The site on this Actinomycetes thioredoxin poses a mixed chemical problem: a binder must cover exposed tryptophan, methionine, proline and valine side chains while accommodating the backbone polar groups and scattered charges among them. All structures and binding effects described here are computational estimates, and none has been tested experimentally.

Target sequence: MTTTAGTTSAVPTVTDATFAAEVLASDLPVLVDFTAAWCPPCRMIAPVLEEIAVEEAHRLRIVQLDVDSNPATQAAYGVMSMPTLLLFRGGEPVKVMVGARPKRRLLQELSEVV

Starting antibody Fv: VH: QVQLVQSGAEVKKPGESVKVSCKASGYNFKYNASHWVRQAPGQGLEWMGWIWPSIDETQYNEKFKGRVTITADKSTSTAYMELSSLRSEDTAVYYCARIDFSQAYWGQGTTVTVSS VL: DIQMTQSPSSLSASVGDRVTITCKASQNIYKGLAWYQQKPGKAPKLLISSATKLQSGVPSRFSGSGSGTDFTLTISSLQPEDFATYFCQQSMQEPLTFGQGTKVEIK

The predicted pose of the binder on its target:
């Protein structure tokens, strides 16, 4: 699906090299999707995260990070299973969600802290 | 290096409680879940729960719900597991662990013996 | 809960033997499986993560295979230090669950 912003994904990829700038230094809260290519539940929630990223762009950024390619960040935050969603605010994790879940559940949990 | 150092062995009677400590070093304790796993003599491993210290969030295995409390002290990088209303079948080695999808580090274990 | 079933529960083998241990998950866990080695009186040691990824410092005679529900740990040529109990663990869903273990004994 193409947005008015062209072909750019609403959930951009971050890496070990870009994490500090894109996540820790962000003015908005950032939901980080820790994902892996071998993880079908990660692919199942990806379109849901794209929807939320567009709908909530005024108050939230959503990014993704591949744990196999980015071991430093995965290890720094002890990601124990896939998918794991970590919400960062002001450079600190403030919410953890382990495992895939439906859109309404994600929005409910995000509303508790965003 | 990553180290998890647990408190010493405990001998308890049925109905009492035990609290085991686990001091972590060599990694960022507050940003990593601390897991508790036990192993009864001659038995397999049984996950009890975890705490994520920076968020102060816990998850418990339903089997232990109501009897287990996991806490953490970020200032000392120490996790605690308290098990109440002890029974003889709670006799086990109790481990703290940092488990993530690519790495696992375990404490040395704390033997808890429950006998009358 | 995801049940993890190992086979066999024990086996006897000689130094140099090829040893195969299987682990079956009660539902699809993709590649979310770890293998551990445990010696008496010691904490478990992680050998393999993500079903196939050998941990640093673990000898190459250890290998893991499988995905979905059926997983295998293989020791290509058993050494004296490999006599231990081995168990699998899934981390795709809480509670984290472990196989019951496979004791590898000297023949």
């Amino acid at each position: 699906m193409t947005t008015t912003a062209g072909t750019t994904s609403a959930v951009p990829t971050v890496t070990d090299a870009t994490f500090a700038a894109e996540v820790l230094a962000s003015d908005l809260p950032v939901l980080v999707d820790f994902t892996a290519a071998w993880c079908p539940p990660c692919r199942m929630i990806a379109p849901v995260l794209e929807e939320i990223a567009v709908e909530e762009a005024h108050r939230l950024r959503i990014v993704q990070l591949d744990v196999d390619s980015n071991p430093a960040t995965q290890a720094a935050y002890g990601v124990m299973s896939m998918p794991t969603l970590l919400l960062f605010r002001g450079g600190e994790p403030v919410k953890v969600m382990v495992g895939a879940r439906p859109k309404r559940r994600l929005l409910q949990e995000l509303s508790e802290v965003v | 290096q990553v180290q998890l150092v647990q408190s010493g062995a405990e001998v308890k009677k049925p109905g009492e409680s035990v609290k085991v400590s686990c001091k972590a070093s060599g990694y960022n304790f507050k940003y990593n879940a601390s897991h508790w796993v036990r192993q009864a003599p001659g038995q397999g491993l049984e996950w009890m729960g975890w705490i994520w210290p920076s968020i102060d969030e816990t998850q418990y295995n339903e089997k232990f719900k109501g009897r287990v409390t996991i806490t953490a002290d970020k200032s000392t990088s120490t996790a605690y597991m308290e098990l109440s209303s002890l029974r003889s079948e709670d006799t086990a080695v109790y481990y703290c662990a940092r488990i993530d999808f690519s790495q696992a580090y375990w404490g040395q274990g704390t033997t808890v013996t429950v006998s009358s | 809960d995801i049940q993890m079933t190992q086979s066999p529960s024990s086996l006897s083998a000689s130094v140099g033997d090829r040893v195969t241990i299987t682990c079956k998950a009660s539902q699809n866990i993709y590649k979310g499986l770890a293998w551990y080695q445990q010696k008496p009186g010691k904490a478990p040691k992680l050998l393999i993560s993500s079903a196939t990824k050998l941990q640093s410092g673990v000898p190459s005679r250890f290998s893991g295979s499988g995905s979905g529900t059926d997983f295998t740990l293989t020791i290509s040529s058993l050494q004296p230090e490999d006599f231990a109990t081995y168990f699998c663990q899934q981390s795709m869903q809480e509670p984290l669950t472990f196989g019951q273990g496979t004791k590898v004994e000297i023949k």

Binder residues are marked HC (heavy chain) or LC (light chain), and unmarked residues belong to the target. Numbering is sequential along each chain. Each trial mutates the parent, the best design so far, which is replaced only when a variant improves on it.

## Trial 1: LC G32L

LC G32, in CDR-L1, only grazes W38. With leucine the modelled interaction gets stronger, and this variant becomes the parent. The leucine rests against W38, as LC Y30 now does, while the LC M92 backbone hydrogen-bonds to S81 and HC K30 forms a salt bridge with E92. Better burial of the indole probably contributes.

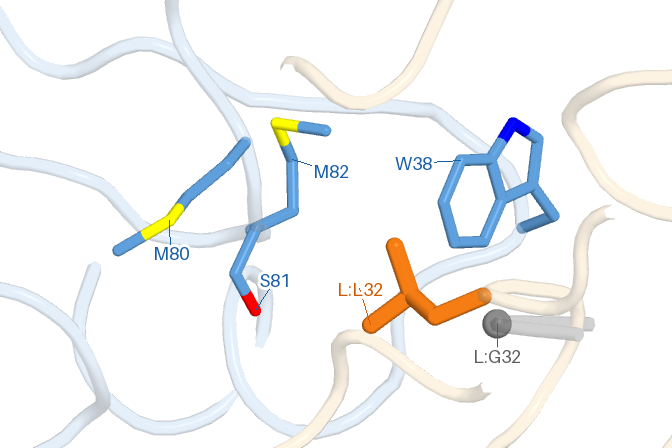
LC G32L near W38, M80, S81 and M82, with the old side chain gray, the new one orange and target residues blue. Dashes in these pictures mark polar contacts in a single prediction; some don't hold up in repeat predictions, and the text doesn't count them.

## Trial 2: HC E57D

HC E57, in CDR-H2, makes marginal contact with V96. Shortening it leaves the modelled interaction essentially unchanged. Aspartate is equally peripheral, which suggests that neither acid contributes much.

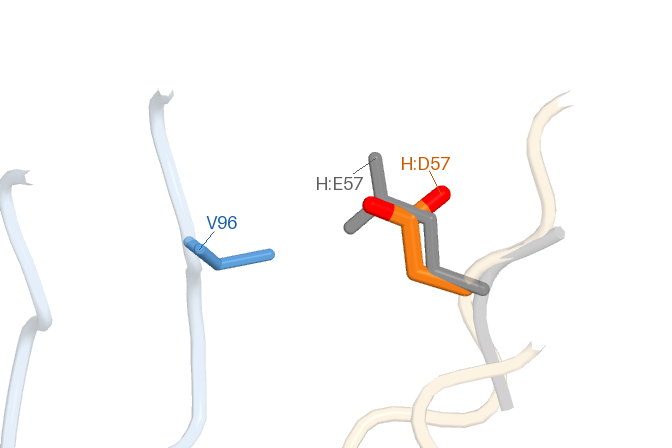
HC E57D beside V96.

## Trial 3: LC Y30E

In CDR-L1, LC Y30 lies against W38, P40 and P41. Glutamate makes the modelled interaction much weaker. No reliable pose emerges, but a charged group is plausibly a poor cover for these nonpolar rings.

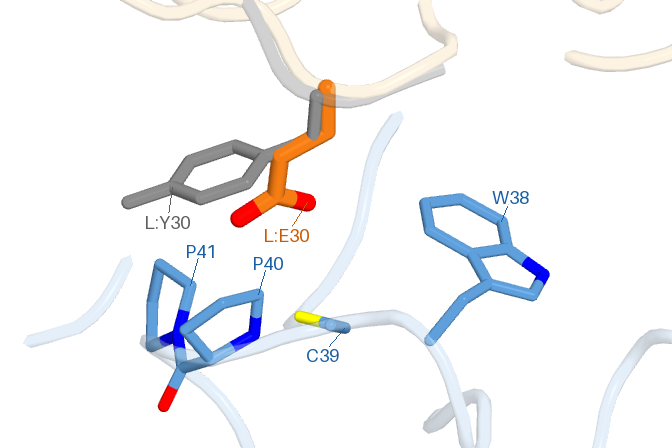
LC Y30E with W38, C39, P40 and P41.

## Trial 4: HC N32D

HC N32, in CDR-H1, hydrogen-bonds to the backbone of A76 and G78. The modelled interaction gets far weaker with aspartate, and the complex cannot be placed with confidence. Although similar in shape, aspartate lacks the amide donor and may present a negative charge to backbone carbonyls.

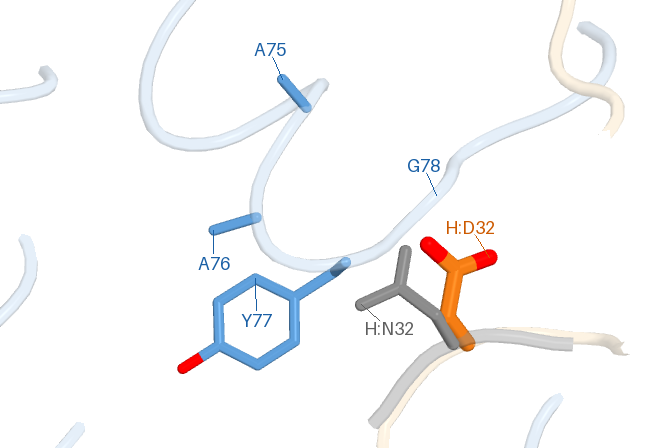
HC N32D with A75, A76, Y77 and G78.

## Trial 5: LC L32W

This mutation enlarges the CDR-L1 leucine that contacts W38. The result is a weaker modelled interaction. Tryptophan reaches W38, S81 and M82, and HC H35 meets M80, but LC Y30 leaves W38 and LC M92 loses its hydrogen bond to S81. The larger ring appears to displace its neighbors.

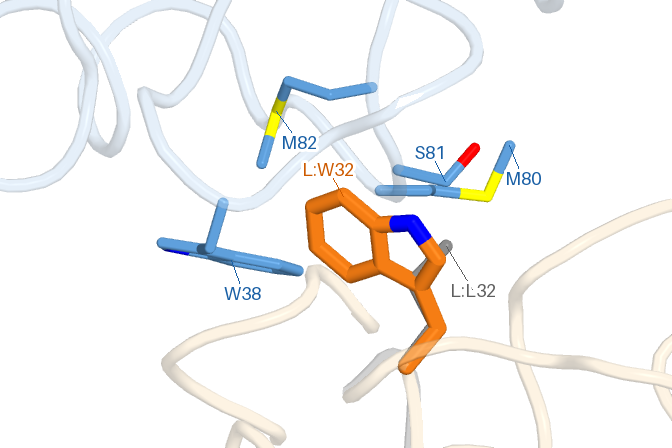
LC L32W with W38, M80, S81 and M82.

## Trial 6: HC D100F

HC D100, in CDR-H3, hydrogen-bonds to Q74 and sits against G78 and M80. With phenylalanine, the modelled interaction holds about level. The ring contacts Q74, A75, G78 and M80, possibly offsetting the loss of the hydrogen bond and of the contact between HC W50 and M80.

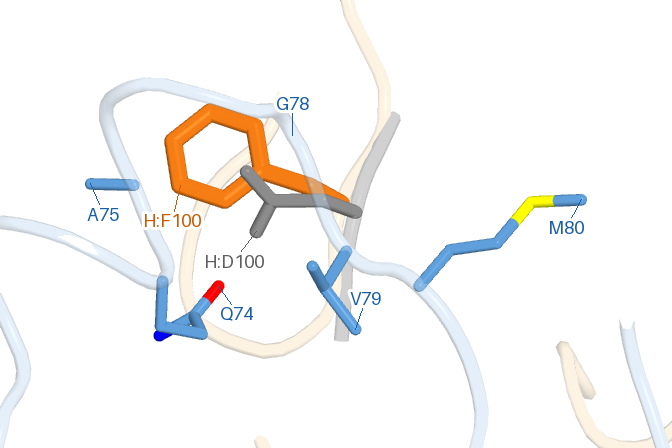
HC D100F with Q74, A75, G78, V79 and M80.

## Trial 7: HC S54Y

HC S54, in CDR-H2, just brushes P93. Tyrosine weakens the modelled interaction sharply. There may be no room for a large ring, though without a dependable pose the cause is uncertain.

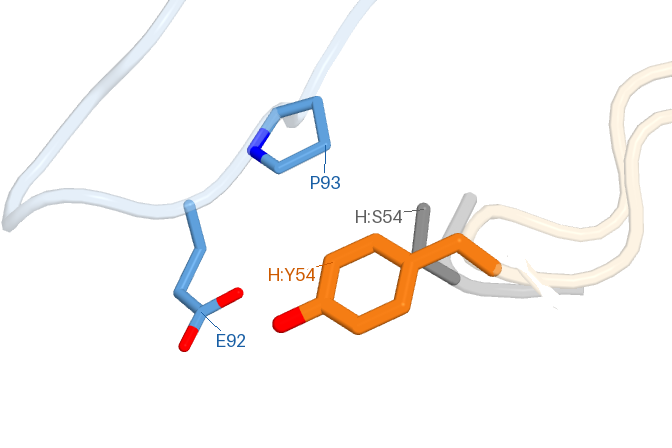
HC S54Y near E92 and P93.

## Trial 8: HC S102L

HC S102, in CDR-H3, hydrogen-bonds to Q74. Leucine makes little difference to the modelled interaction. It leans against Q74 instead, apparently trading the polar contact for packing of similar value.

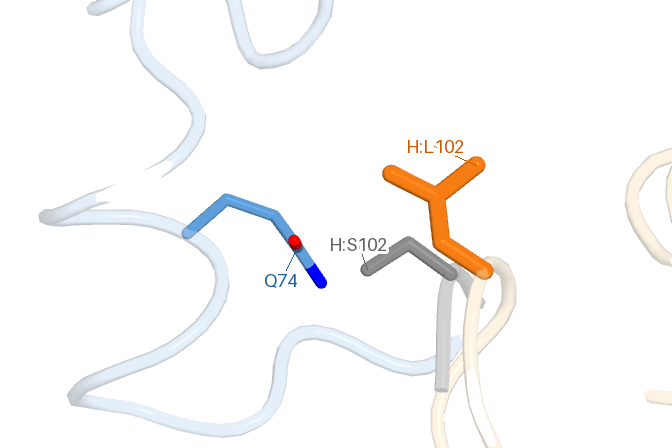
HC S102L beside Q74.

## Trial 9: HC D100S

The CDR-H3 aspartate that bonds to Q74 and touches G78 and M80 is changed to serine. The modelled interaction gets much stronger, and the mutation is carried forward. Serine contacts G78; HC F101 gains contact with V79 and LC L96 with M80, while HC W50 leaves M80. Because phenylalanine also removes the charge but brings no gain, the likely advantage is being both neutral and small, which may let the loop settle against the target.

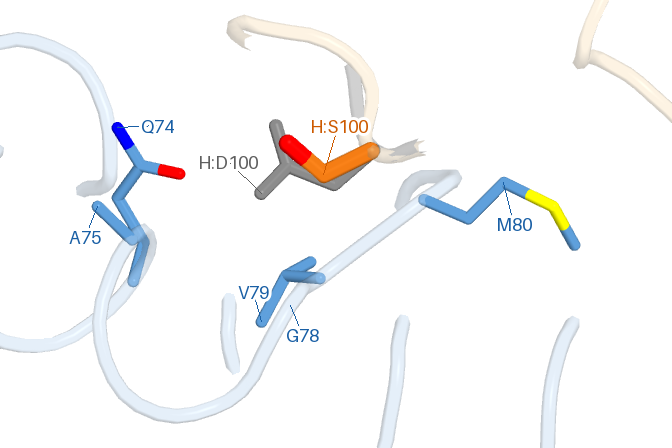
HC D100S with Q74, A75, G78, V79 and M80.

## Trial 10: HC Q103L

HC Q103, in CDR-H3, scarcely reaches A75. The modelled interaction is about as strong with leucine. The new side chain does pack against A75, but this small patch probably offers little to gain.

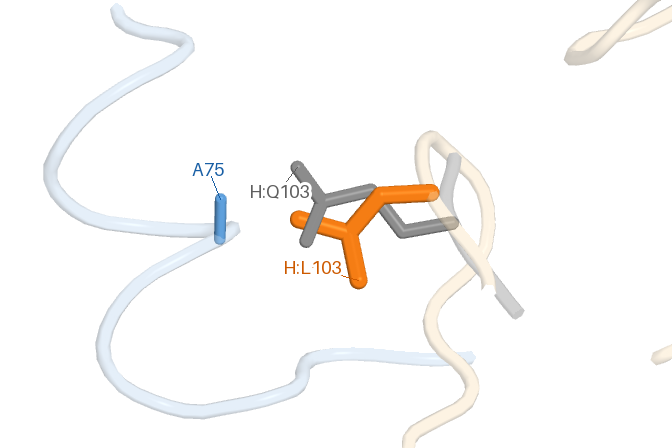
HC Q103L beside A75.

## Trial 11: HC S102H

Histidine replaces HC S102, a hydrogen-bond partner of Q74, and the modelled interaction gets weaker. The ring only skims V67, D68 and Q74. HC F101 exchanges contact with V79 for W38, LC L32 loses contact with S81, and a salt bridge between LC K53 and D68 breaks. Unlike leucine, histidine seems to give up the hydrogen bond without packing well in return.

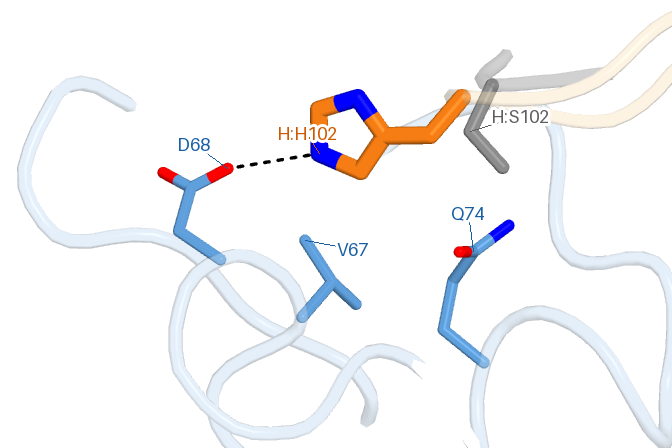
HC S102H with V67, D68 and Q74.

## Trial 12: HC Y31V, HC F101Y and LC Y30V

HC Y31, in CDR-H1, contacts Y77, E92 and P93, and LC Y30 covers W38, P40 and P41. HC F101, in CDR-H3, sits among V67, Q74, V79, M80 and M82, with a main-chain hydrogen bond to V79. Together the mutations leave the modelled interaction much as it is.

HC Y101 keeps the main-chain bond, hydrogen-bonds to D68 and packs against W38 in place of V79. HC V31 retains Y77 and P93, LC V30 retains only W38, and LC S91 and LC M92 lose their bonds to S81. Gains and losses may cancel, but the individual effects cannot be separated.

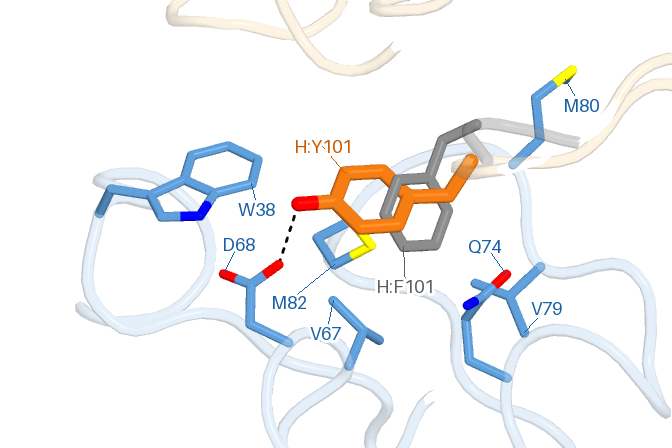
HC F101Y with W38, V67, D68, Q74, V79, M80 and M82.

## Trial 13: HC Y31S, HC A33F and LC L32G

HC Y31 touches Y77, E92 and P93, its CDR-H1 neighbor HC A33 has no consistent partner, and LC L32 contacts W38 and S81. This combination strengthens the modelled interaction and becomes the parent, undoing the mutation from trial 1.

HC F33 covers G78, V96 and V98, HC S31 keeps Y77 and P93, HC W52 extends to those same residues, Y77 and P93, and HC I99 meets M80. LC G32 again only grazes W38, and the links from HC F101 to Q74 (packing), LC K53 to D68 (salt bridge) and LC S91 to S81 (hydrogen bond) lapse. The new aromatic packing is a plausible source of the gain, although no variant isolates it.

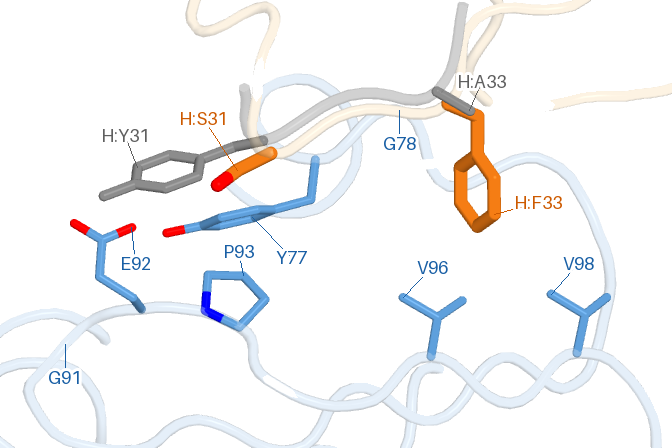
HC Y31S and HC A33F with Y77, G78, G91, E92, P93, V96 and V98.

## Trial 14: HC Q103E

In this parent, HC Q103 rests on A75. Glutamate produces no clear change in the modelled interaction. The A75 contact persists, HC S100 packs against Q74, and HC H35 replaces LC S91 against M80. The position is probably exposed enough to tolerate a charge.

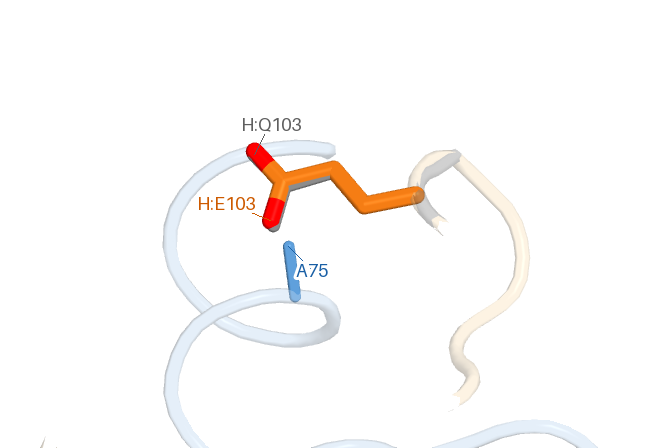
HC Q103E beside A75.

## Trial 15: HC W52F, LC M92F and LC L96I

HC W52, in CDR-H2, spans Y77, L86, P93 and V96. In CDR-L3, LC M92 contacts W38, P41 and M82, and LC L96 contacts M80. The modelled interaction stays roughly the same after these mutations.

HC F52 loses Y77, LC F92 loses M82, and LC I96 keeps M80. CDR-H3 gives up contacts with Q74 and A75, while CDR-H2 gains others with P93 and V96, suggesting a redistribution with no net benefit.

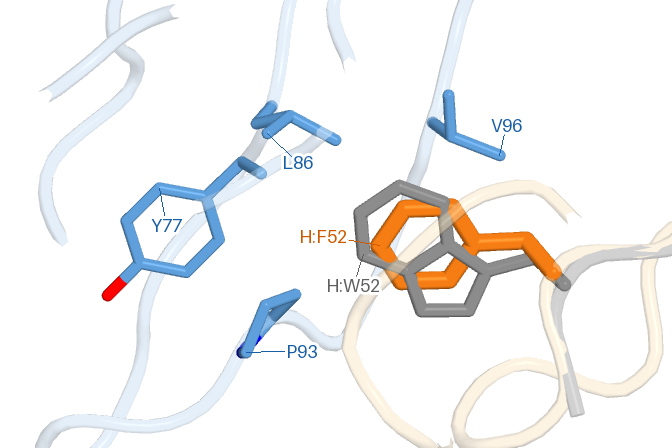
HC W52F with Y77, L86, P93 and V96.

## Trial 16: LC L96I

Here LC L96, which lies against M80, is mutated alone. The modelled interaction is neither clearly stronger nor weaker. Isoleucine keeps the contact, and HC H35 takes over from LC S91 against M80, so either aliphatic shape appears adequate.

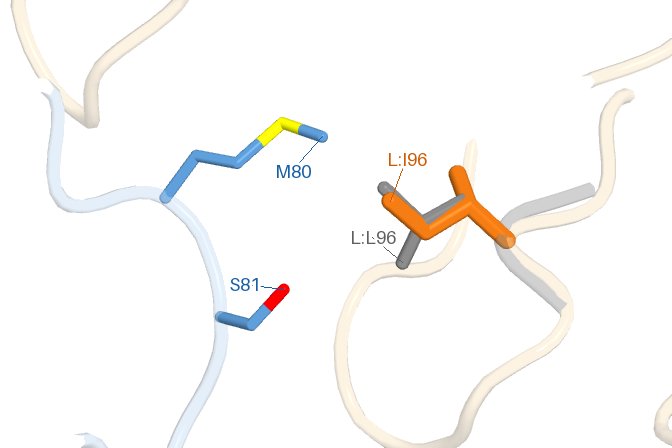
LC L96I with M80 and S81.

## The resulting design

The best design is the parent from trial 13. It differs from the start by HC Y31S, HC A33F and HC D100S, its modelled interaction is much stronger, and its interface is predicted with confidence.

Final sequence: VH: QVQLVQSGAEVKKPGESVKVSCKASGYNFKSNFSHWVRQAPGQGLEWMGWIWPSIDETQYNEKFKGRVTITADKSTSTAYMELSSLRSEDTAVYYCARISFSQAYWGQGTTVTVSS VL: DIQMTQSPSSLSASVGDRVTITCKASQNIYKGLAWYQQKPGKAPKLLISSATKLQSGVPSRFSGSGSGTDFTLTISSLQPEDFATYFCQQSMQEPLTFGQGTKVEIK

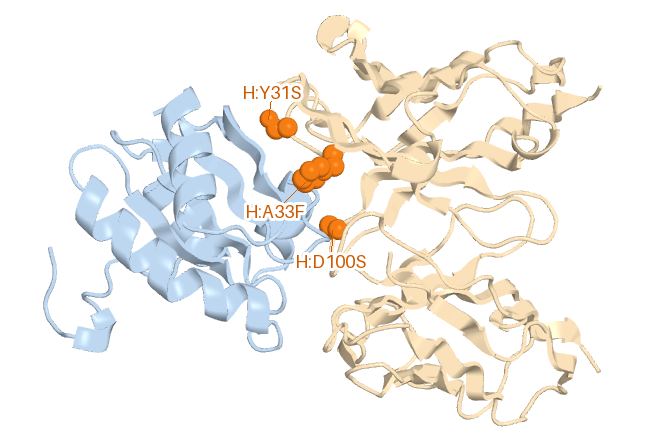
The final complex, with the target pale blue, the binder pale orange and side chains that differ from the start as orange spheres.

## What the predictions favor

The predictions favor nonpolar cover combined with hydrogen bonds to the target backbone. At the center, aromatic HC F101 lies among W38, V67, M80 and M82 and pairs with the V79 main chain. Beside it, a small neutral residue at HC 100 gives the largest gain traceable to a single mutation. HC 32 favors an amide for the A76 and G78 backbone, and HC R98 bonds to the backbone of A75.

On one flank, HC F33, HC W52 and HC I55 supply hydrophobic cover for the strand surface around V96. On the other, LC Y30 and LC M92 cover W38 and the nearby prolines. Leucine outperforms both glycine and tryptophan at LC 32 in single mutations, although the best design does without it. HC 57, HC 103 and LC 96 tolerate the substitutions tried, and HC 102 accepts serine or leucine.

The models disfavor acidic side chains at LC 30, HC 32 and HC 100, as well as tyrosine at HC 54, tryptophan at LC 32 and histidine at HC 102. Added bulk appears useful only where it covers nonpolar surface without disrupting its neighbors.